# An antibody against the helix and strands of an AsnC-family regulator

The surface covered by this antibody consists of a helix lying beside a set of beta strands, with hydrophobic side chains between them and charged ones around the rim. It belongs to a putative AsnC-family transcriptional regulator from Microthrix.

Target sequence: MQGFTVMDATDINILAALQADGRMTNRDLGEHVGLSEAACSRRVSELVRSGAIRRFTAEIDPLAVGLGLRVFLLVRMKATTGAELDAFEEQVQRIPAIVRCHKLIGEIDYLMMVVAKDLDEFDQIYKKHLIRLPGVDRTTSLAALSNVKVGTQLPTDMMKT

Starting antibody Fv: VH: EVQLQESGPGLVKPSETLSLTCTVSGDSISGYFWNWIRQPPGRALEWMGYIDSDGDTSYSLSLRSRITISRDTSKNQYSLRLSSVTAADTAMYYCALQHPVLNVLRYWGQGTTVTVSS VL: DIVLTQSPSSLSASVGDRVTITCRASESRIEYGSAELHWFQQKPGKAPKLLIYLNSLLRSGVPSRFSGSGSGTDFTLTISSLQPEDFATYYCQQFNKDIPTFGQGTKLEIK

Folding the sequences together gives this model.
């Protein structure tokens, strides 16, 4: 065995199809990629087991559920220890209103996105959660005016040779 | 619900010190920016200064030599002192809460009038 | 240092009129949030009340006849059908690194 192939071209085609329609049945998926229903089921199960497919979810329009306030927060931390950074990240994981959080290289330590219905709900999120985040030096807020592009699909065609 | 109430003398003599207190209820004064904003009769709103969540102050350039803002966390109050007042300091004085993350002047006191007169 | 200039400084209008008030910032301070502009309504003898925040979002309980728009340095408050209770002075307000700056105000008088 010369080396490991993490995924073959059929696996890549399965990922592309499921990104477009996550409810595609194994029968339809098999027809799409040239496999039997059973073979496709085993391939999808292995992609889930390996972590290539993290989970199946629904993509929800925030406005449909009344989440009209979306704010990106640029967070700068105090001069702090690794343990204090771990505590910050652990607290962030427990706050449902924080829907994204990325640790950055550079002058800003984290970029995170907070969602709320309006200003009153944001005040409650701040009182209950954000004020308690350890090690924060300052925060800059950037309100999202519109979602120009919200892509969850990865360009899987770039993986083919 | 956060509520702010200004208190202090309504009349101050020229050259003396104007002193006001804002009493905060419904939340702790830690964790927000606490502003003093004034409005001379018939004129626009004028920011005077704030004390931030860490207890550090920032003052408008025109008032910097005469103004002090302080807080007393045990009484949940913050205060304004403005020295060497003149008739130009006659105004309605407001305390206001500034949300430190979203930067919104969310809550205002009802205001108190201070007249500088002999 | 940002100077906010409102136009007009005052106006008179009739009930039912569409009213537009503009606010121009002297510069766009781009430190991630310089486009965030707020509008306050102030009635005589009362504290200012937040009307619109973050350029265009209505505060809870504010009638839908109020709207805000704009970005960068040019911002607009619009009242689509003026009501008698809209008599007030309107202020735009922006922050420069947490320091509040107010426009000079626009006094709206109902004919």
């Amino acid at each position: 065995m010369q080396g490991f192939t993490v995924m073959d071209a059929t696996d890549i085609n399965i990922l592309a199809a499921l990104q477009a329609d996550g409810r595609m049945t194994n029968r339809d998926l098999g027809e799409h990629v040239g496999l039997s229903e059973a073979a496709c089921s085993r391939r999808v199960s292995e992609l889930v087991r390996s972590g290539a497919i993290r989970r199946f979810t629904a993509e929800i329009d925030p406005l449909a559920v009344g989440l009209g306030l979306r704010v990106f927060l640029l967070v700068r931390m105090k001069a702090t220890t690794g343990a204090e950074l771990d505590a910050f990240e652990e607290q962030v994981q427990r706050i449902p209103a924080i829907v994204r959080c990325h640790k950055l290289i550079g002058e800003i330590d984290y970029l995170m996105m907070v969602v709320a219905k309006d200003l009153d709900e944001f005040d409650q999120i701040y009182k209950k959660h954000l004020i308690r985040l350890p090690g924060v030096d300052r925060t800059t807020s950037l309100a999202a005016l519109s979602n120009v592009k919200v892509g969850t699909q990865l360009p899987t065609d770039m993986m083919k040779t | 619900e956060v509520q702010l109430q200004e208190s202090g003398p309504g009349l101050v003599k020229p050259s003396e010190t104007l002193s006001l207190t804002c009493t905060v209820s419904g939340d702790s004064i830690s964790g927000y920016f606490w502003n003093w904003i004034r409005q001379p009769p018939g004129r626009a709103l004028e920011w005077m200064g704030y004390i931030d969540s860490d207890g550090d102050t920032s003052y408008s350039l025109s008032l910097r030599s005469r103004i002090t803002i302080s807080r007393d966390t045990s009484k949940n109050q913050y205060s304004l002192r403005l020295s060497s007042v003149t008739a130009a300091d006659t105004a309605m004085y407001y305390c206001a809460l500034q949300h430190p993350v979203l930067n919104v002047l969310r809550y205002w006191g009802q205001g108190t009038t201070v007249t500088v007169s002999s | 240092d940002i100077v906010l200039t409102q136009s007009p400084s005052s106006l008179s209008a009739s009930v039912g009129d569409r009213v537009t008030i503009t606010c121009r910032a002297s510069e766009s301070r781009i430190e991630y949030g310089s486009a965030e502009l707020h509008w306050f309504q102030q009635k005589p003898g009362k504290a200012p009340k937040l009307l619109i925040y973050l350029n265009s979002l209505l505060r809870s309980g504010v009638p839908s006849r109020f709207s805000g728009s704009g970005s960068g340095t040019d911002f607009t408050l619009t009242i689509s059908s003026l009501q008698p209770e809209d008599f007030a002075t309107y202020y735009c307000q922006q922050f420069n690194k947490d320091i509040p700056t107010f426009g000079q105000g626009t006094k709206l008088e109902i004919k």

HC and LC mark the antibody's heavy and light chains, each numbered sequentially, and residues without a chain label belong to the target. Every structure and outcome here was computed, and none was measured in an experiment. Each variant was built on the running best and compared with it.

In the starting model, the third HC binding loop lay against L119, F122 and Y126 on the helix and reached V71, L73 and S141 in the strands. The LC covered the neighbouring patch around L69 and A143.

## The rim and the hydrophobic centre

HC D54R + LC L57Y ranked higher than the start and became the running best. LC L57 had only grazed G68 and L69, whereas the tyrosine rested against L69 and hydrogen bonded to the backbone of G68 and A144. HC D54 had lacked a steady contact, and its replacement sat near the like charge of R138. The tyrosine looks the likelier source of the gain, but the mutations were not separated.

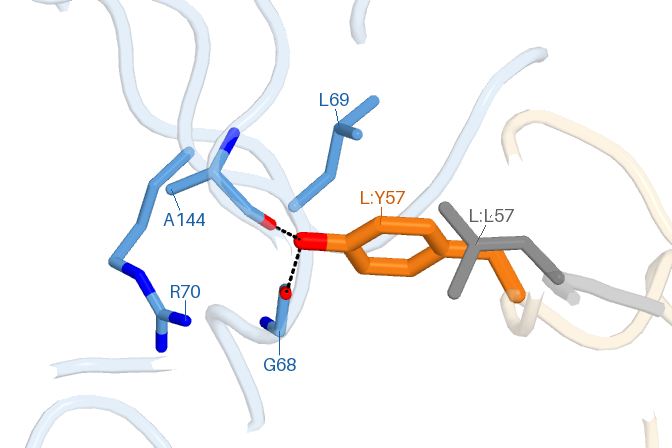
LC L57Y, with the old side chain in gray, the new one in orange, and target residues including G68, L69 and A144 in blue. Dashes in these pictures mark polar contacts in a single prediction; the text follows the consensus of the predictions, so the two can differ.

With HC L102I + LC Y53I, predicted affinity decreased sharply. HC L102 had nestled against V71 and F122, while LC Y53 had touched L69 and L119 and bonded to the L119 backbone. The variant could not be placed reliably on the target, so there were no new contacts to explain the loss, and it was discarded.

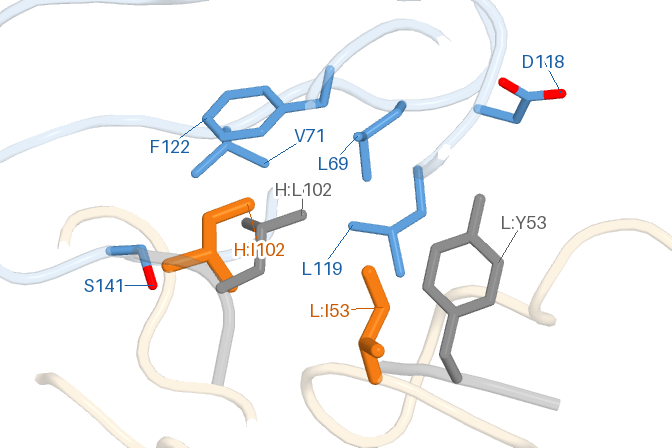
HC L102I + LC Y53I, shown with target L69, V71, L119 and F122.

HC R106V + LC Y57F was predicted to bind better, and both mutations were carried forward. The valine kept the arginine's contact with L119 but gave up its salt bridges to D120 and D123. The phenylalanine stayed on L69 without the tyrosine's hydrogen bonds. Elsewhere, LC R59 gained contact with L119, and HC R54, no longer close to R138, paired with D137. A small nonpolar residue may suit the space beside L119, since partly burying a charge is costly, though neither mutation was tested alone.

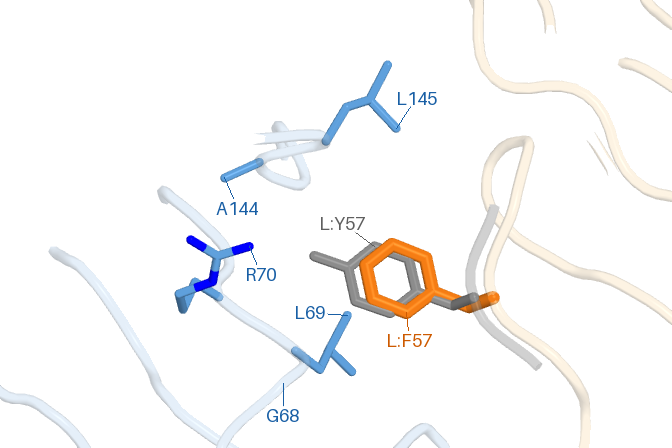
LC Y57F beside target G68, L69, A144 and L145.

Computed binding went down with HC V101N. Like the valine, the asparagine sat among L73, F122 and Y126 and made a backbone hydrogen bond to S141, and it added a bond to T139. That bond probably did not repay the cost of taking an amide out of water and into a greasy pocket. The valine stayed.

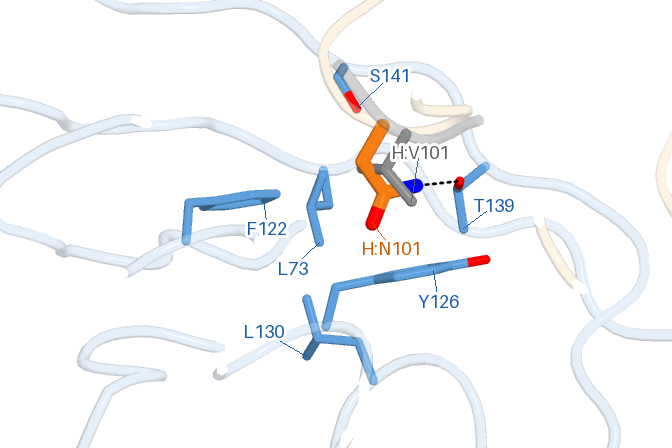
HC V101N among target L73, F122, Y126, T139 and S141.

## Around the start of the helix

LC Y53L ranked lower than the running best. Leucine at this framework position still touched L119 but had no hydroxyl to offer its backbone, and across the interface HC R54 lost its bond to the D137 backbone. Tyrosine seems to suit this spot because it supplies both a nonpolar surface and a hydrogen bond, and it was retained.

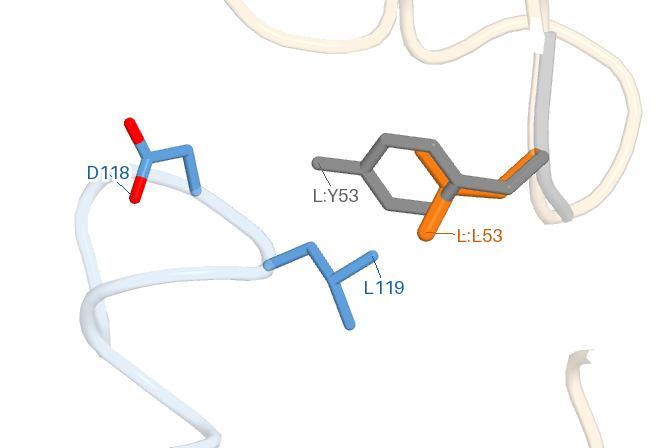
LC Y53L next to target D118 and L119.

The modelled interaction got much weaker with HC R54Y + LC Y53D, and neither was kept. HC R54 had held D137 through a salt bridge and a bond to its backbone, while the tyrosine found no lasting partner. LC D53 remained against L119 but lost the backbone bond. Placing a carboxylate against a leucine flanked by D118 and D120 was plausibly costly as well.

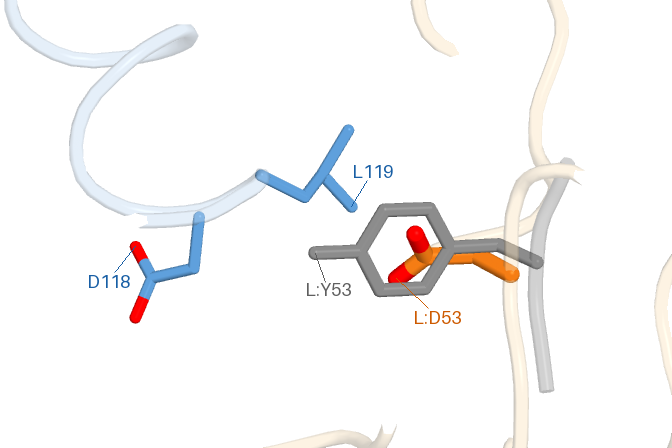
LC Y53D next to target D118 and L119.

HC L102G ranked far lower and was dropped. Glycine removed the side chain that had met V71 and F122, and the prediction no longer settled on a trustworthy binding position. This suggests that the interface depends on hydrophobic bulk here, although glycine may also have loosened the loop.

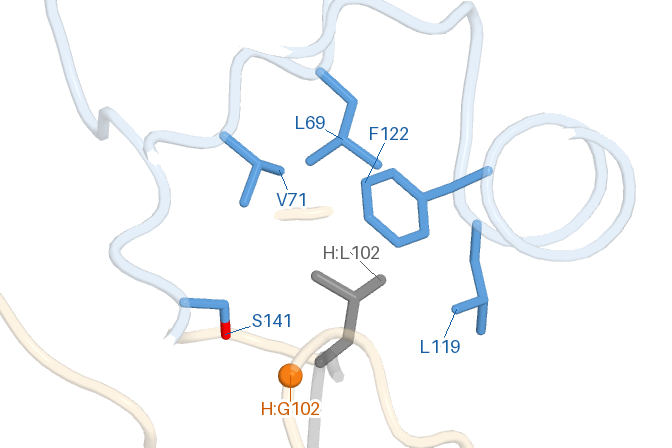
HC L102G, with the variant laid onto the earlier design's pose near target V71, L119 and F122.

LC F57E + LC R59G was predicted to bind worse. The glutamate still reached L69, as the phenylalanine had, but the glycine lost the arginine's contact with L119 and its salt bridge to D120. New hydrogen bonds from HC Y107 to D120 and from LC E36 to the A143 backbone apparently did not compensate. Either the missing arginine or a charge beside L69 could account for the result, and the pair was set aside.

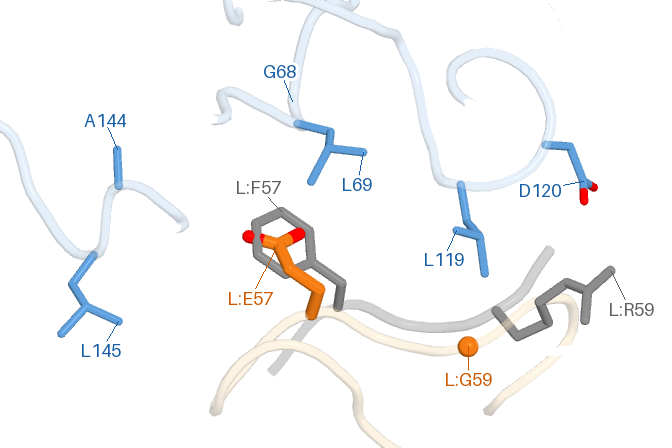
LC F57E + LC R59G with target G68, L69, L119 and D120.

## The strands and the pocket beside Y126

LC G33H left predicted affinity about the same. The glycine had skimmed T140 and S141, and the histidine leaned against L142. The added contact brought no clear benefit, so the running best did not change.

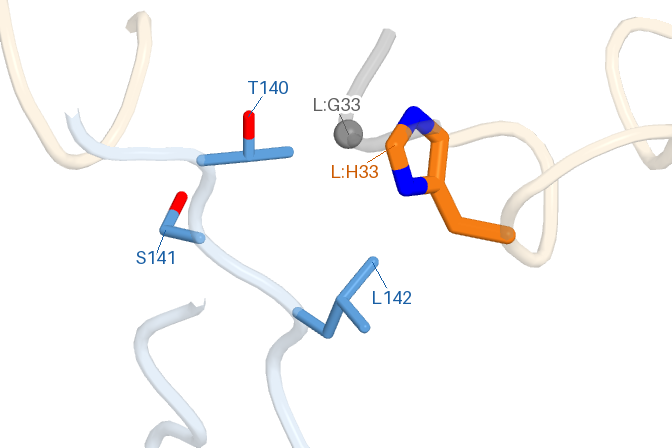
LC G33H near target T140, S141 and L142, with the old binder laid onto the new pose.

For HC V101F + LC L54F, computed binding went down. HC F101 kept the valine's partners and extended to L130 and T139, while LC F54 added L69 to the leucine's contact with A143. Meanwhile, LC N55 lost touch with L145. The rings reached more of the target but may have crowded the fit, and the contacts do not show which was responsible. Neither was adopted.

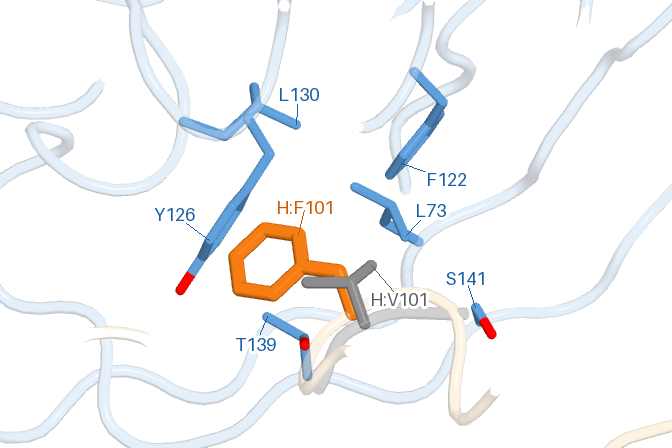
HC V101F among target L73, F122, Y126, L130 and T139.

HC P100D caused a large decrease in predicted affinity and was rejected. The proline had lain against Y126, whereas the aspartate hydrogen bonded to it, and HC Y32 also lost its close fit against D123 and Y126. A polar bond was probably a poor substitute for covering the aromatic ring, and proline's rigidity may have helped shape the loop.

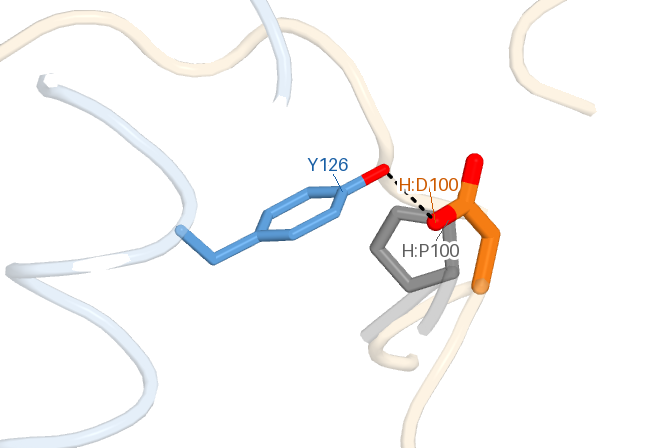
HC P100D beside target Y126.

## The heavy chain along the helix and at D137

HC D27N + HC L102I ranked about level with the running best, which stayed in place. The asparagine replaced a salt bridge to K127 with a hydrogen bond. The isoleucine kept F122 and exchanged V71 for L69 and L119. Its apparent tolerance here points to LC Y53I as the likelier cause of the earlier steep loss, although the surrounding designs differed.

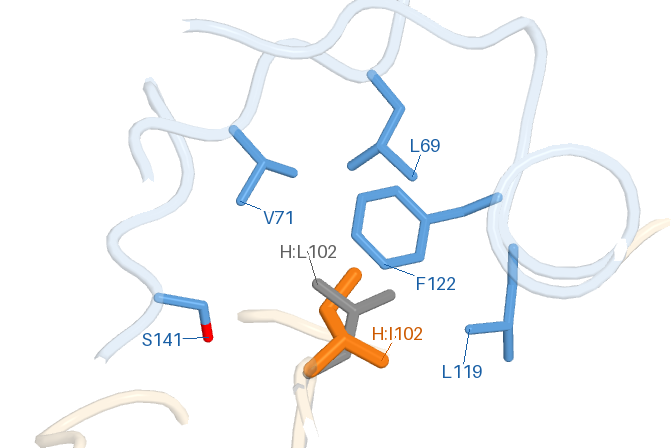
HC L102I among target L69, V71, L119 and F122.

On its own, HC R54Y made the modelled interaction weaker, so the arginine remained. The tyrosine preserved the bond to the D137 backbone but could not form the salt bridge, which suggests that the charge mattered. Contacts also shifted elsewhere, with HC V106 leaving L119. The drop was smaller than for HC R54Y + LC Y53D, implying that the aspartate had done harm of its own.

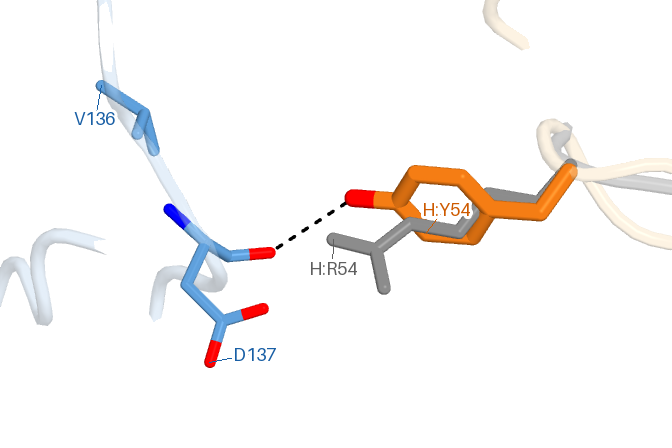
HC R54Y next to target V136 and D137.

Predicted affinity increased with HC G31L, which joined the running best. The leucine kept the glycine's backbone hydrogen bond to Y126 and laid its side chain against K127. Elsewhere, LC E36 gained a bond to the A143 backbone and LC R59 lost contact with L119. Lysine has a long hydrocarbon stem beneath its charged tip, and covering that stem may explain the gain.

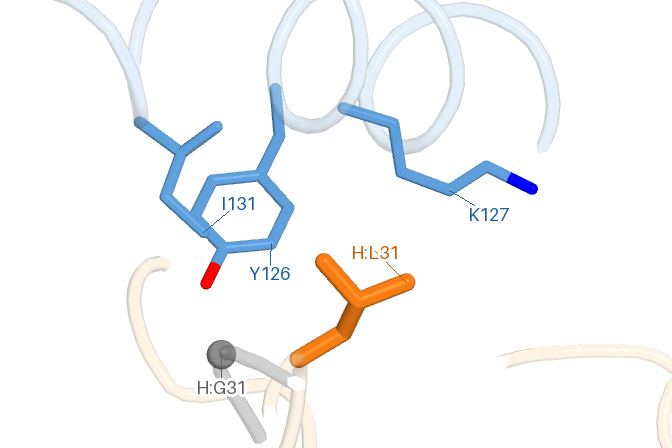
HC G31L beside target Y126, K127 and I131.

## The light-chain loops

Computed binding held roughly steady with LC G33I + LC F57Y, and the pair was not kept. The isoleucine made no persistent contact where the glycine had brushed T140 and S141. The phenylalanine had rested on G68 and L69, and the tyrosine stayed on L69 while restoring the bonds to the G68 and A144 backbone.

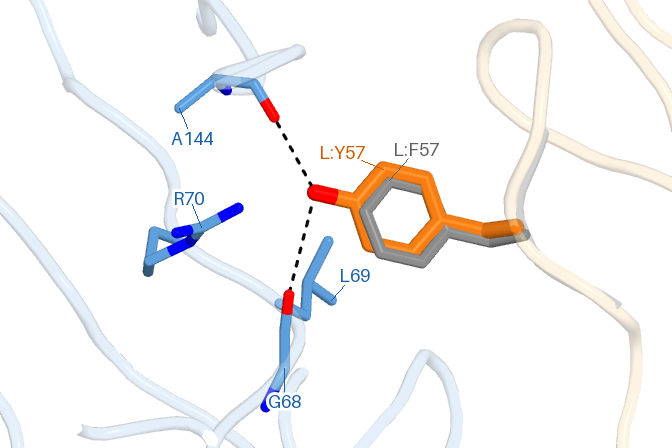
LC F57Y with target G68, L69, R70 and A144.

LC G33I + LC N96Y was predicted to bind about as well as the running best and did not replace it. The isoleucine again lost the glycine's faint contacts, and neither asparagine nor tyrosine at LC 96 engaged the target steadily. Both positions appear to be peripheral.

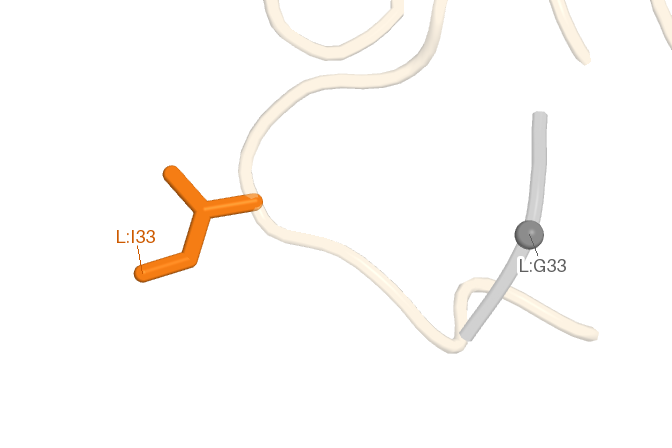
LC G33I, with the old binder laid onto the new pose and no target residue near enough to draw.

LC F57Y alone left the ranking essentially unchanged, so the phenylalanine stayed. The ring still met L69, and the bonds to the G68 and A144 backbone returned, perhaps merely replacing bonds to water. This near tie suggests that HC R106V drove the gain from HC R106V + LC Y57F.

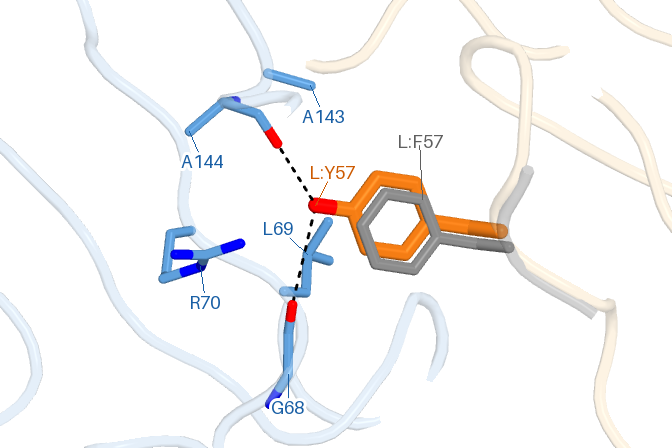
LC F57Y beside target G68, L69, A143 and A144.

## The whole interface

The best design overall carried HC G31L + HC D54R + HC R106V + LC L57F. It ranked far higher than the start, and its interface was predicted with confidence.

Final sequence: VH: EVQLQESGPGLVKPSETLSLTCTVSGDSISLYFWNWIRQPPGRALEWMGYIDSRGDTSYSLSLRSRITISRDTSKNQYSLRLSSVTAADTAMYYCALQHPVLNVLVYWGQGTTVTVSS VL: DIVLTQSPSSLSASVGDRVTITCRASESRIEYGSAELHWFQQKPGKAPKLLIYLNSFLRSGVPSRFSGSGSGTDFTLTISSLQPEDFATYYCQQFNKDIPTFGQGTKLEIK

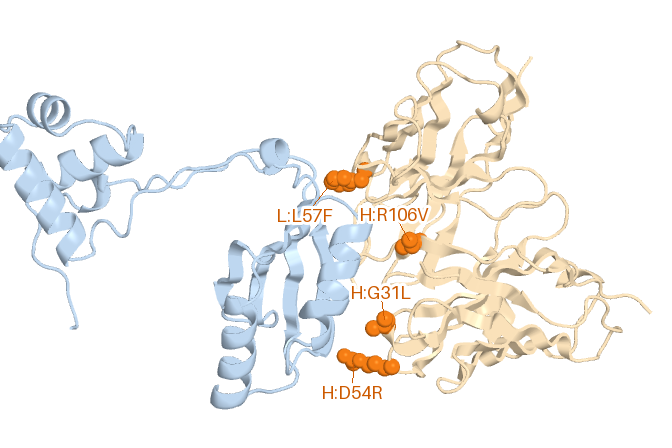
The final complex, with the target in pale blue, the binder in pale orange, and side chains that differ from the start as orange spheres.

The predictions favor a nonpolar centre over L119, F122 and Y126. That means proline at HC 100, a compact valine at HC 101, leucine or isoleucine at HC 102, and probably valine at HC 106. Around this centre, they favor tyrosine at LC 53 to bond with the L119 backbone, arginine at HC 54 to pair with D137, and leucine at HC 31 against K127. Either phenylalanine or tyrosine serves at LC 57 over L69, and LC R59 seems worth keeping opposite D120.

The predictions argue against polar replacements at HC 100 and HC 101, removing the side chain at HC 102, replacing LC Y53, or enlarging HC 101 and LC 54 together. Changes at LC 33 and LC 96 offered little. On this surface, well-fitted hydrophobic contact generally appeared to count for more than an added hydrogen bond.